# An antibody Fv against a Prevotellaceae DUF3127 protein

The binder covered a stretch of β-strands on the DUF3127 domain-containing protein from Prevotellaceae, where aromatic side chains lay among arginines, along with a loop bearing serines and a histidine and the edge of a short helix. All structures and binding outcomes described here came from computational prediction, not from experiment.

Target sequence: MEFTGKIKVVLPEVSGTSSHGEWKSQQYVVETEEQYPKRLLFEVFGAEKIQQFDIHEGEKVTVSFDPTAREHEGKWFGSNRAWNIVKL

Starting Fv: VH: QVQLKQSGAELMKPGASVKISCKATGYRFGYYWMEWVKQRPGHGLEWIGEILADDRIINYNEKFKGKATLTADTSSNTAYMQLSSLTSEDSAVYYCARDLDWGPPPFDLDGMEFWGQGTSVTVSS VL: DIQLTQSPASLSASVGETVTITCRASGNVGKRLAWYQQKQGKSPQLLVYNANKLADGVPSRFSGSGSGTQYSLKINSLQPEDFGNYYCQHSYNGSTTFGGGTKLELK

The predicted pose of the binder on its target:
């Protein structure tokens, strides 16, 4: 899926330890520039991708992402993981 | 439909090196961990190591450091394992396997979901 | 490093029986444990991940359970296709370990 807009929020990096070692993730909010603005919360997972995409507040981007959902302990959690960022 | 296609059987002499390929289709290759597993005849499964191509991260079983080298080519969606200084102890079937989804909790799943068909390596005595 | 001890090493059973295979970890693995089936001459196949979740396409007669250091795979009403080898597996912090395996044979 694709979403085009302006980066409104850069959330703090988060990290933890997994089966594969330490992981890092960062979430962002992107907002459309249209009459009735829409917002997407998306994430970049992995220290290399966070550095590569180099996303800053105010930048205009097209986010390519894969939406997913996972059940855990009776609750559903959603994720919009970016696999590509194009700066406009 | 995720598929992992491994290169064919190898008959090798002691002291040689061999490079096994694992061609991936049906998913975003560099976003998932690729595992490598050894199985000698009549033995169990032994973990060699893993690679995450997009992030350029490799983890090895300490036993296989210096024996196995993991690489990946994201342009061809192919993972590789090279075995060096072959001995009869390296005669085994070698598997590649793709892990389940990986991410922050609750997306941190643990298991090798899709397996290649295996590559037999035989080191002559 | 975590060591996994499977028991029994081998087990004979008849079609229709219920069997349980165990996997003991040398330390708390926090449900980071998977189970695999391997039939003779075939690649391993994931059965259970995260201790108790069935992989896609796995029959509901398989179930995983456990916490801490003690984990089990239960197979209700054995079918002819269930005979083979079973392995548990744990991963944490970039290290992966398999159990020694359990061979399930037709009695």
């Amino acid at each position: 899926m694709e979403f085009t807009g302006k980066i409104k929020v850069v959330l703090p990096e988060v990290s933890g330890t997994s089966s594969h070692g330490e992981w890092k993730s960062q979430q962002y909010v992107v907002e459309t520039e249209e009459q009735y603005p829409k917002r997407l919360l998306f994430e970049v997972f992995g220290a290399e991708k966070i550095q590569q995409f180099d996303i800053h507040e105010g930048e205009k981007v097209t986010v390519s992402f894969d939406p997913t959902a996972r059940e855990h302990e009776g609750k559903w959690f959603g994720s919009n993981r970016a696999w590509n960022i194009v700066k406009l | 439909q995720v598929q992992l296609k491994q290169s064919g059987a190898e008959l090798m002499k002691p002291g040689a090196s061999v490079k096994i390929s694992c061609k991936a289709t049906g998913y975003r290759f560099g976003y998932y961990w690729m595992e490598w597993v050894k199985q000698r005849p009549g033995h169990g499964l032994e973990w060699i190591g893993e690679i995450l191509a997009d992030d350029r991260i490799i983890n090895y079983n300490e036993k296989f450091k210096g024996k196995a080298t993991l690489t990946a080519d994201t342009s061809s969606n192919t993972a590789y394992m090279q075995l060096s200084s072959l001995t009869s102890e390296d005669s085994a079937v070698y598997y590649c396997a793709r892990d389940l989804d990986w991410g922050p909790p609750p997306f941190d799943l643990d298991g090798m979901e899709f397996w290649g068909q295996g590559t037999s390596v035989t080191v002559s005595s | 490093d975590i060591q996994l001890t499977q028991s029994p090493a081998s087990l004979s059973a008849s079609v229709g029986e219920t069997v349980t295979i165990t996997c003991r970890a040398s330390g708390n693995v926090g449900k980071r444990l998977a189970w695999y089936q391997q039939k003779q001459g075939k690649s391993p196949q994931l059965l259970v991940y995260n201790a108790n979740k069935l992989a896609d396409g796995v029959p509901s007669r398989f179930s995983g359970s456990g916490s801490g250091t003690q984990y089990s795979l239960k197979i209700n009403s054995l079918q002819p296709e269930d005979f083979g080898n079973y392995y548990c597996q744990h991963s944490y912090n970039g290290s992966t370990t398999f159990g020694g395996g359990t061979k399930l044979e037709l009695k």

Binder residues carry H: for the heavy chain or L: for the light chain, and target residues have no prefix. Numbering is sequential along each chain. Each variant was made from, and compared with, the incumbent, meaning the best design at that point.

## CDR-H3, CDR-L3 and their neighbours

H:Asp101Asn with L:Ser91Asp was predicted to weaken binding greatly. H:Asp101 had formed a salt bridge with target Arg70, while L:Ser91 had rested against Ser19 and made a backbone hydrogen bond to it. The variant could not be placed reliably, so lost charge pairing and a new charge in a snug site were only possible explanations.

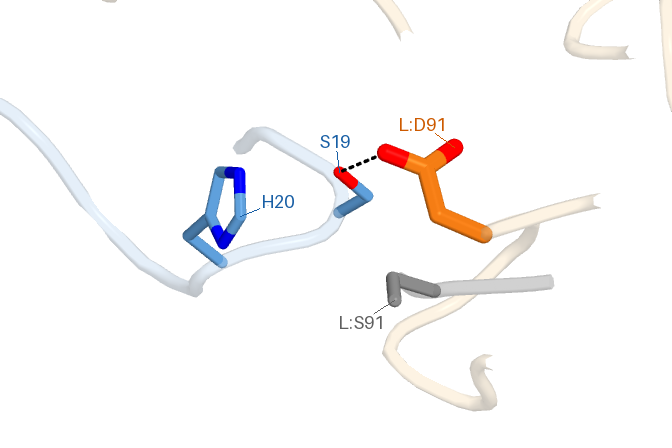
L:Ser91Asp is shown beside Ser19 and His20, with the old side chain gray, the new one orange and target residues blue. Throughout, dashed lines are the polar contacts of just the one model drawn; some don't hold up in repeat predictions, and the text doesn't count them.

The combination of H:Tyr31Phe, H:Pro105Lys and L:Gly94Phe was also predicted to weaken binding greatly. The original residues had met Arg81, Trp23 and the Ser19 backbone, respectively. No dependable pose emerged, though a phenyl ring in place of glycine may have obstructed the close approach of the backbones.

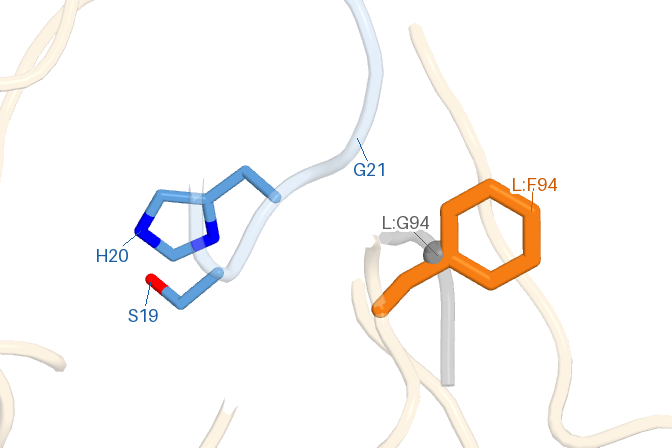
L:Gly94Phe is shown with target Ser19, His20 and Gly21.

Together, H:Arg28Thr, H:Tyr31Asn and H:Pro104Phe were predicted to weaken binding. H:Arg28's salt bridge to Asp66 and its packing against Trp83 disappeared, and a hydrogen bond from H:Asn31 to Asp66 was perhaps a poor replacement. Position H:104 exchanged Trp23 and Phe45 for the more polar Glu43 and Ser79.

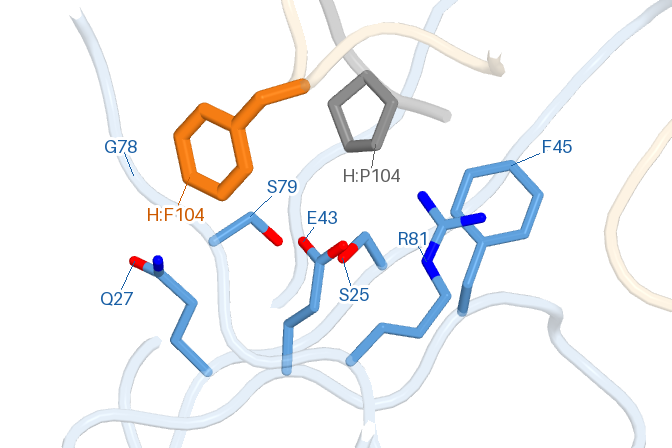
H:Pro104Phe is shown among target residues including Glu43, Phe45, Ser79 and Arg81.

Weaker binding was predicted for H:Asp55Leu with H:Phe107Pro. The leucine traded a salt bridge to Lys49 for packing against Lys49 and Phe45. H:Phe107 had covered Ala69, Arg70, Phe77, Gly78 and Ser79, whereas proline reached only His72 and Phe77, probably leaving that strand surface poorly covered.

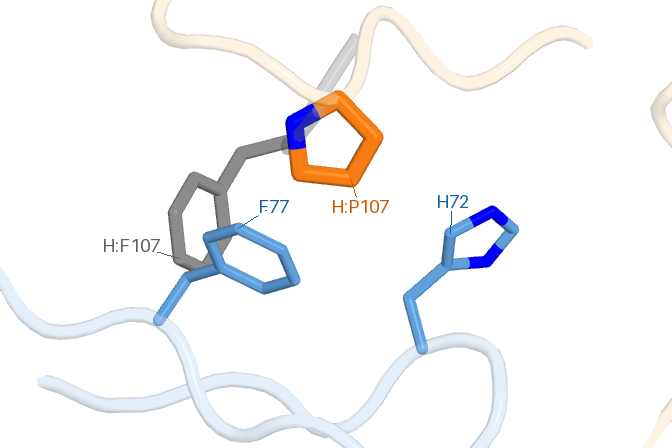
H:Phe107Pro is shown near target His72 and Phe77, with the old binder laid onto the new pose.

H:Asp99Glu and L:Tyr92Thr were likewise predicted to weaken binding, leaving the starting design as the incumbent. The longer glutamate touched His20 but lost the hydrogen bond, suggesting that reach mattered as well as charge. Threonine gave up the tyrosine's packing against Thr17 and Ser18, and neighbouring L:Ser91 lost its hold on Ser19.

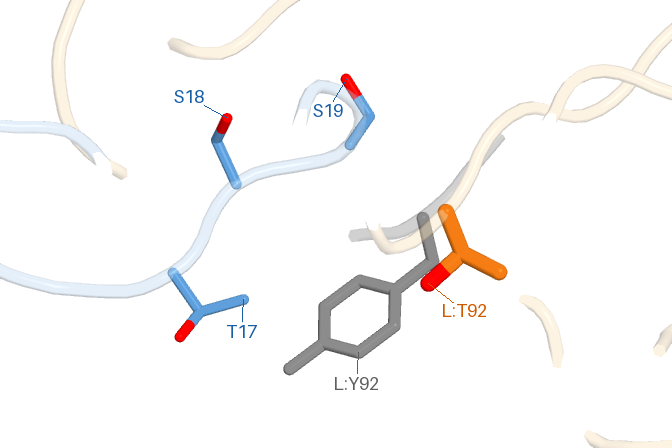
L:Tyr92Thr is shown beside target Thr17, Ser18 and Ser19.

## The CDR-H3 tip and the strand face

H:Gly103Phe, H:Pro104Phe and H:Pro106Glu were predicted to strengthen binding, and this variant became the incumbent. Where glycine had made little contact, H:Phe103 lay against Thr68 and formed a backbone hydrogen bond to Arg81. H:Phe104 covered Arg70, Phe77, Gly78 and Ser79, away from its predecessor's site on Trp23 and Phe45. H:Pro105 picked up Phe45, and position H:106 moved from His72 and Phe77 to Trp23. The loop appeared to have rearranged to bury more of the strands. H:Pro104Phe had landed differently in the earlier, weaker-predicted variant, so its value probably depended on its neighbours.

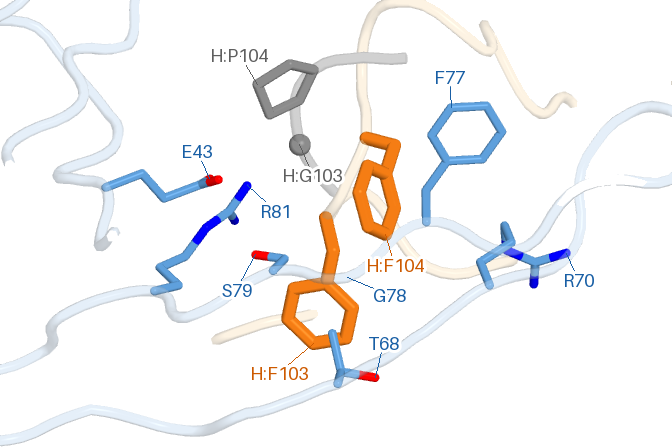
H:Pro104Phe and H:Gly103Phe are shown with target residues including Thr68, Arg70, Phe77 and Arg81.

A large weakening of binding was predicted for H:Arg28Ser, H:Phe107Ala and H:Asp110Pro. Serine lost the Asp66 salt bridge, and alanine kept His72 but no longer reached Arg70 or Phe77. H:Trp102 also lost contacts with His20, Trp23 and Arg81. New packing, including H:Pro110 against Ser19, apparently could not make up for these losses.

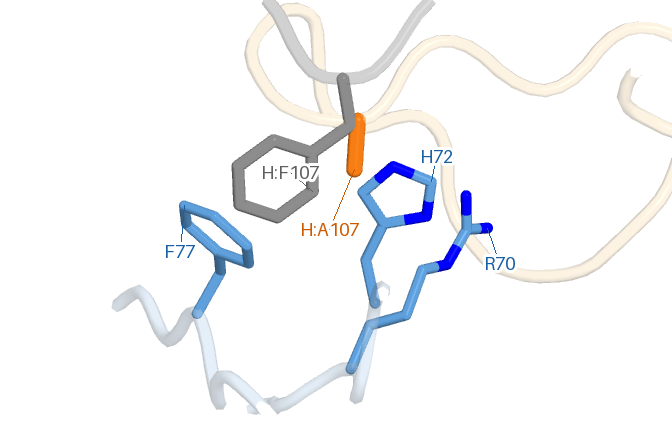
H:Phe107Ala is shown with target Arg70, His72 and Phe77.

Pairing H:Pro105Ser with L:Ser91Arg was predicted to weaken binding sharply. Arginine added hydrogen bonds to Ser19 and His20, but the pose shifted, the proline's packing against Trp23 and Phe45 vanished, and H:Trp102 left His20 and Trp23. The local polar gains seemed to come at the expense of the wider fit.

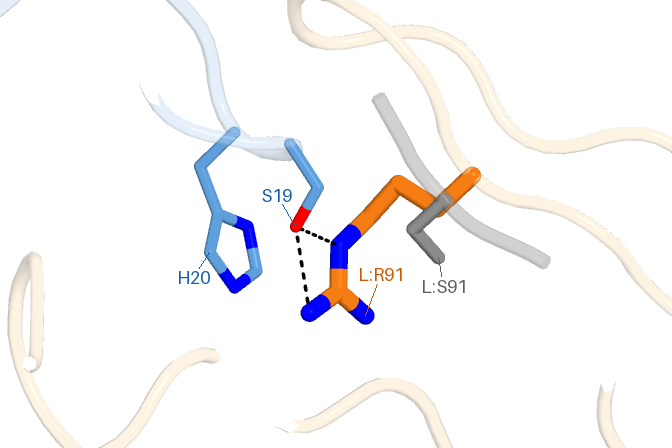
L:Ser91Arg is shown beside target Ser19 and His20.

H:Arg56Ile and H:Trp102Met were predicted to strengthen binding, and both were carried forward. Isoleucine gave up the salt bridge to Glu48 on the helix. Methionine kept Ser18, His20 and the backbone hydrogen bond to Arg81, though not the tryptophan's packing against Trp23 and Phe45. Elsewhere, H:Asp99 settled against His20 and H:Phe104 reached Ala69. A slimmer, flexible side chain may have eased the fit, but the contacts did not clearly explain the gain.

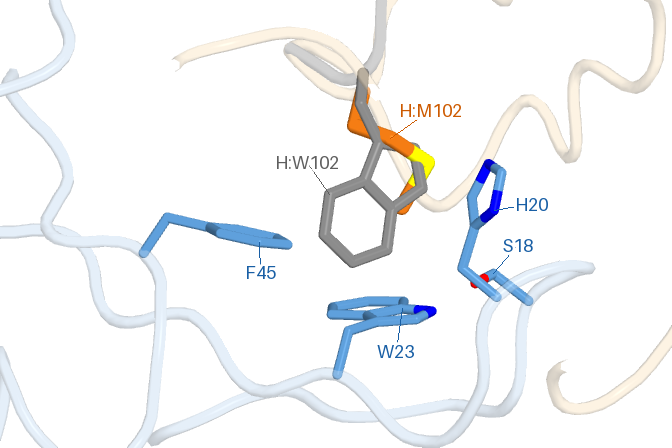
H:Trp102Met is shown among target Ser18, His20, Trp23 and Phe45.

Against this new incumbent, H:Asp55Ser, H:Asp101Gln and H:Asp108Ile were predicted to weaken binding severely. No reliable pose was obtained. H:Asp55 and H:Asp108 had only grazed the target, whereas H:Asp101 had paired with Arg70. Both variants that neutralised H:101 thus lacked a clear pose, which implicated its charge without isolating it.

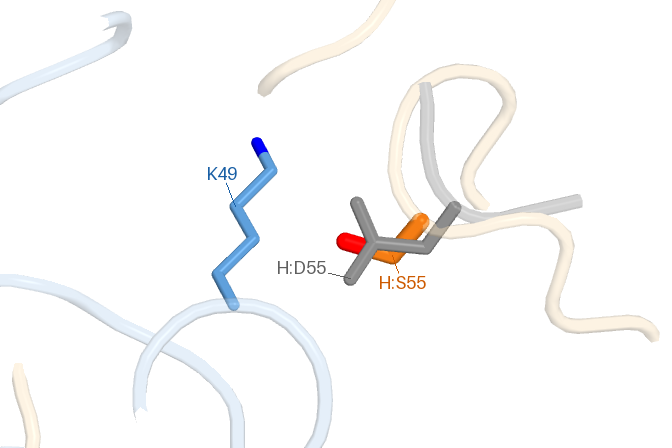
H:Asp55Ser is shown near target Lys49, with the variant laid onto the earlier design's pose.

H:Met102Asn with H:Phe104Tyr was predicted to weaken binding. Tyrosine preserved the ring's packing and added hydrogen bonds to Thr68 and the surrounding backbone. Asparagine kept the backbone bond to Arg81 but lost methionine's packing against Ser18 and His20. That loss, or the cost of stripping water from the new polar groups, may have outweighed the added bonds.

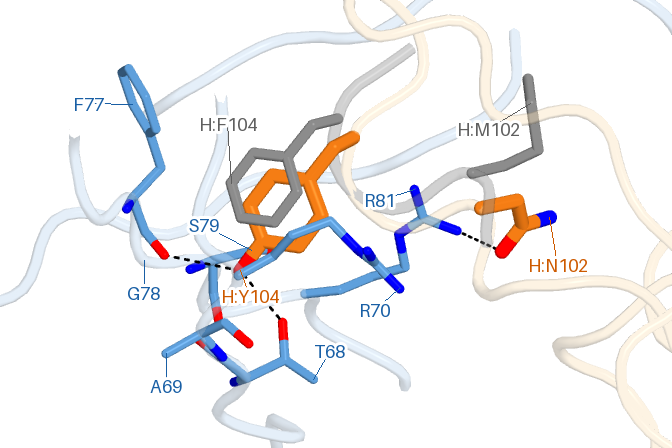
H:Phe104Tyr and H:Met102Asn are shown with target residues including Thr68, Ala69, Phe77, Ser79 and Arg81.

## Around target Phe45 and the His20 loop

Binding was predicted to strengthen with H:Leu52Tyr and L:Tyr92Asp, which both entered the incumbent. The leucine had made no lasting contact, but tyrosine reached Phe45, a natural partner for an aromatic ring. L:Asp92 gave up packing against Thr17 and only brushed Ser19. Farther away, H:Arg28 regained Trp83 and H:Tyr31 engaged Arg81, while H:Met102 left His20 and now lay against Trp23 and Phe45. Better heavy-chain packing plausibly outweighed the light-chain losses.

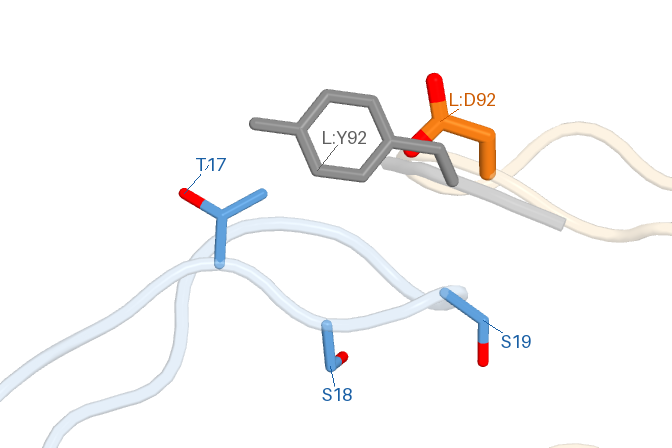
L:Tyr92Asp is shown beside target Thr17, Ser18 and Ser19.

H:Glu50Asp plus H:Met102Ile was predicted to weaken binding. The shorter acid lost its hydrogen bond and packing with His20, presumably for lack of reach, and H:Asn59 lost its bond to the His20 backbone. Branched isoleucine retained Phe45 and the Arg81 bond but missed Trp23.

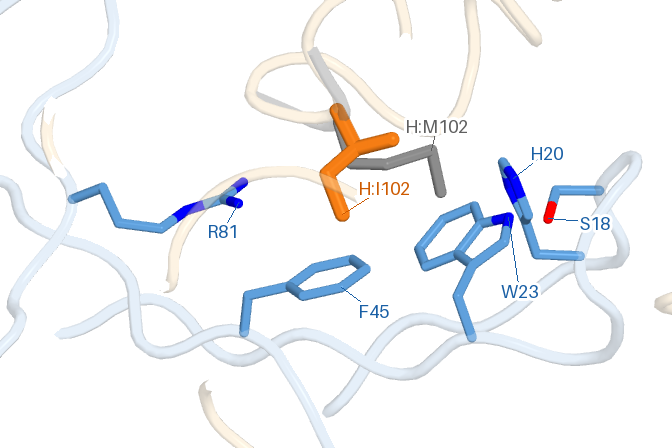
H:Met102Ile is shown with target Ser18, His20, Trp23, Phe45 and Arg81.

The prediction for H:Arg28Thr with H:Met102Phe was again weaker binding. Threonine could not reproduce arginine's salt bridge to Asp66 or its packing against Trp83. Phenylalanine kept Phe45 but exchanged Trp23 for Ser18 and His20, and H:Phe104 lost Ala69. Either substitution could have been responsible.

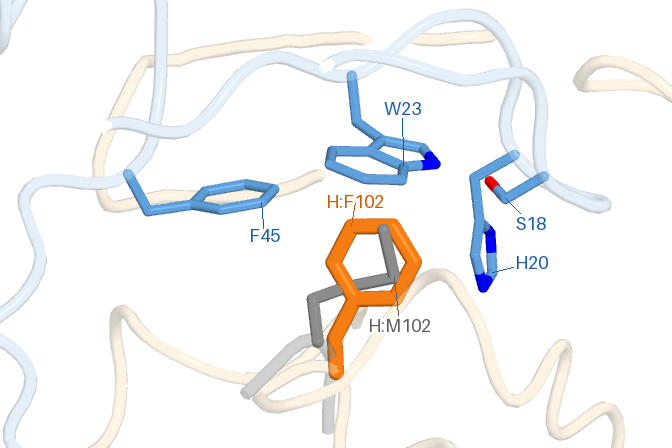
H:Met102Phe is shown among target Ser18, His20, Trp23 and Phe45.

## The flanks at target Asp66 and Arg70

H:Tyr31Trp and H:Pro105Gly were predicted to weaken binding greatly. Tryptophan still lay against Asp66, Arg81 and Trp83, but lacked tyrosine's hydrogen bonds to Asp66 and the Arg81 backbone. Glycine scarcely reached Trp23 and Phe45 and may have loosened CDR-H3, since H:Met102 lost Phe45 and Arg81 while H:Phe103 lost Thr68.

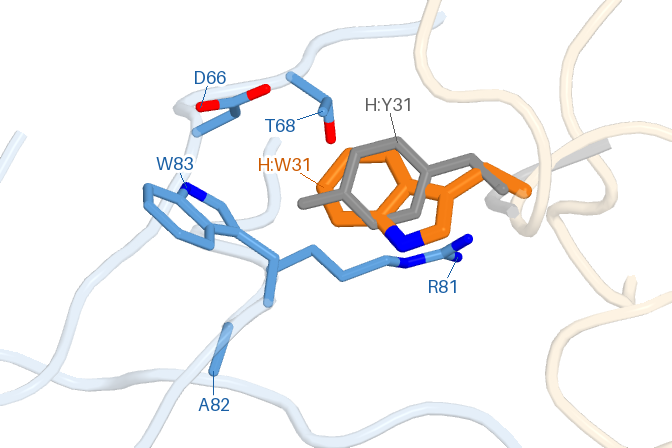
H:Tyr31Trp is shown with target Asp66, Thr68, Arg81, Ala82 and Trp83.

For H:Leu109Ala with L:Lys53Ser, binding was predicted to weaken steeply. Alanine lost most of leucine's contact with Arg70, serine removed a marginal contact with His72, and H:Tyr31 lost its hydrogen bond to Asp66. Leucine may have sheltered the Arg70 salt bridge, but these modest changes did not fully explain so large an effect.

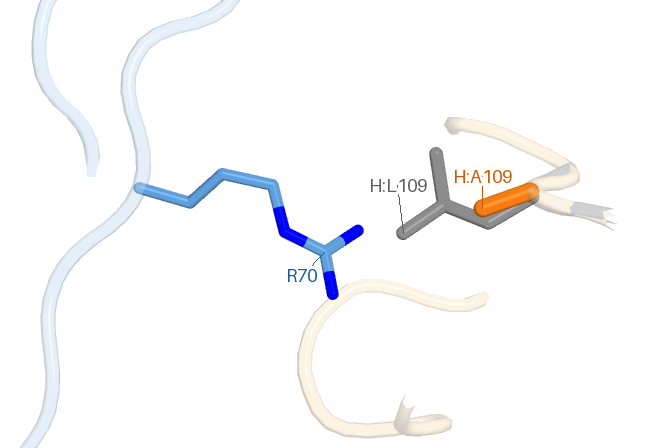
H:Leu109Ala is shown beside target Arg70.

Combining H:Met102Tyr, H:Asp110Ser and L:Asp92Glu was predicted to weaken binding. The latter two positions only skimmed Ser19, before and after. Tyrosine hydrogen-bonded to Ser18 and touched His20 but, like phenylalanine, left Trp23. The bond from H:Tyr31 to Asp66 and the packing of H:Phe104 against Ala69 also went, suggesting a cost beyond the substituted sites.

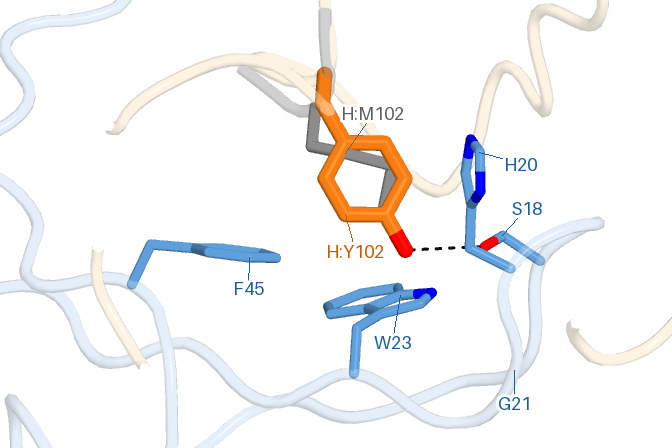
H:Met102Tyr is shown with target Ser18, His20, Gly21, Trp23 and Phe45.

H:Asp99Asn, H:Met102Phe and H:Leu109Tyr together were predicted to weaken binding. Asparagine lost the hydrogen bond to His20, and phenylalanine again missed Trp23. H:Tyr109 kept Arg70 and added packing and a hydrogen bond with His72, but H:Phe107 lost Arg70 and H:Tyr31 lost Asp66. The new contacts apparently counted for less than those that disappeared.

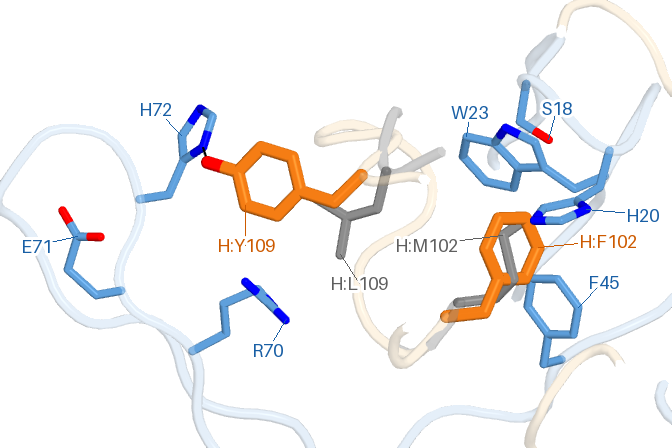
H:Met102Phe and H:Leu109Tyr are shown with target residues including His20, Trp23, Phe45, Arg70 and His72.

## The whole interface

The best design overall carried H:Leu52Tyr, H:Arg56Ile, H:Trp102Met, H:Gly103Phe, H:Pro104Phe, H:Pro106Glu and L:Tyr92Asp. It was predicted to bind far more strongly than the starting Fv, with a confidently modelled interface.

Final Fv: VH: QVQLKQSGAELMKPGASVKISCKATGYRFGYYWMEWVKQRPGHGLEWIGEIYADDIIINYNEKFKGKATLTADTSSNTAYMQLSSLTSEDSAVYYCARDLDMFFPEFDLDGMEFWGQGTSVTVSS VL: DIQLTQSPASLSASVGETVTITCRASGNVGKRLAWYQQKQGKSPQLLVYNANKLADGVPSRFSGSGSGTQYSLKINSLQPEDFGNYYCQHSDNGSTTFGGGTKLELK

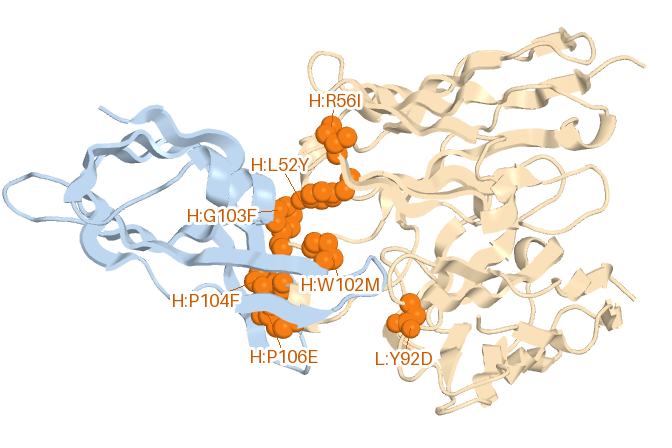
The final complex is shown with the target pale blue, the binder pale orange and side chains that differ from the start as orange spheres.

Because every variant combined substitutions, preferences at single positions remained inferences. Above all, the predictions favored a CDR-H3 that spread nonpolar side chains over the target's strands: phenylalanines at H:103, H:104 and H:107 across Thr68, Arg70 and Phe77, and a flexible methionine at H:102 with a rigid proline at H:105 against Trp23 and Phe45. An aromatic ring at H:52 added cover on Phe45.

Around that core, they favored closely matched polar partners. Target Arg70 took an aspartate at H:101 with leucine at H:109 alongside, while Asp66 and Trp83 took arginine at H:28 and tyrosine at H:31. His20 was best served by glutamate at H:50 and aspartate at H:99, and Ser19 by small residues at L:91 and L:94. The salt bridge to Glu48 on the helix appeared dispensable.

The predictions argued against neutralising H:101, resizing the acids beside His20, crowding the Ser19 loop, replacing H:Pro105, and trimming H:28, H:107 or H:109. Added hydrogen bonds did not improve predicted binding when they came with a loss of core packing that nothing replaced.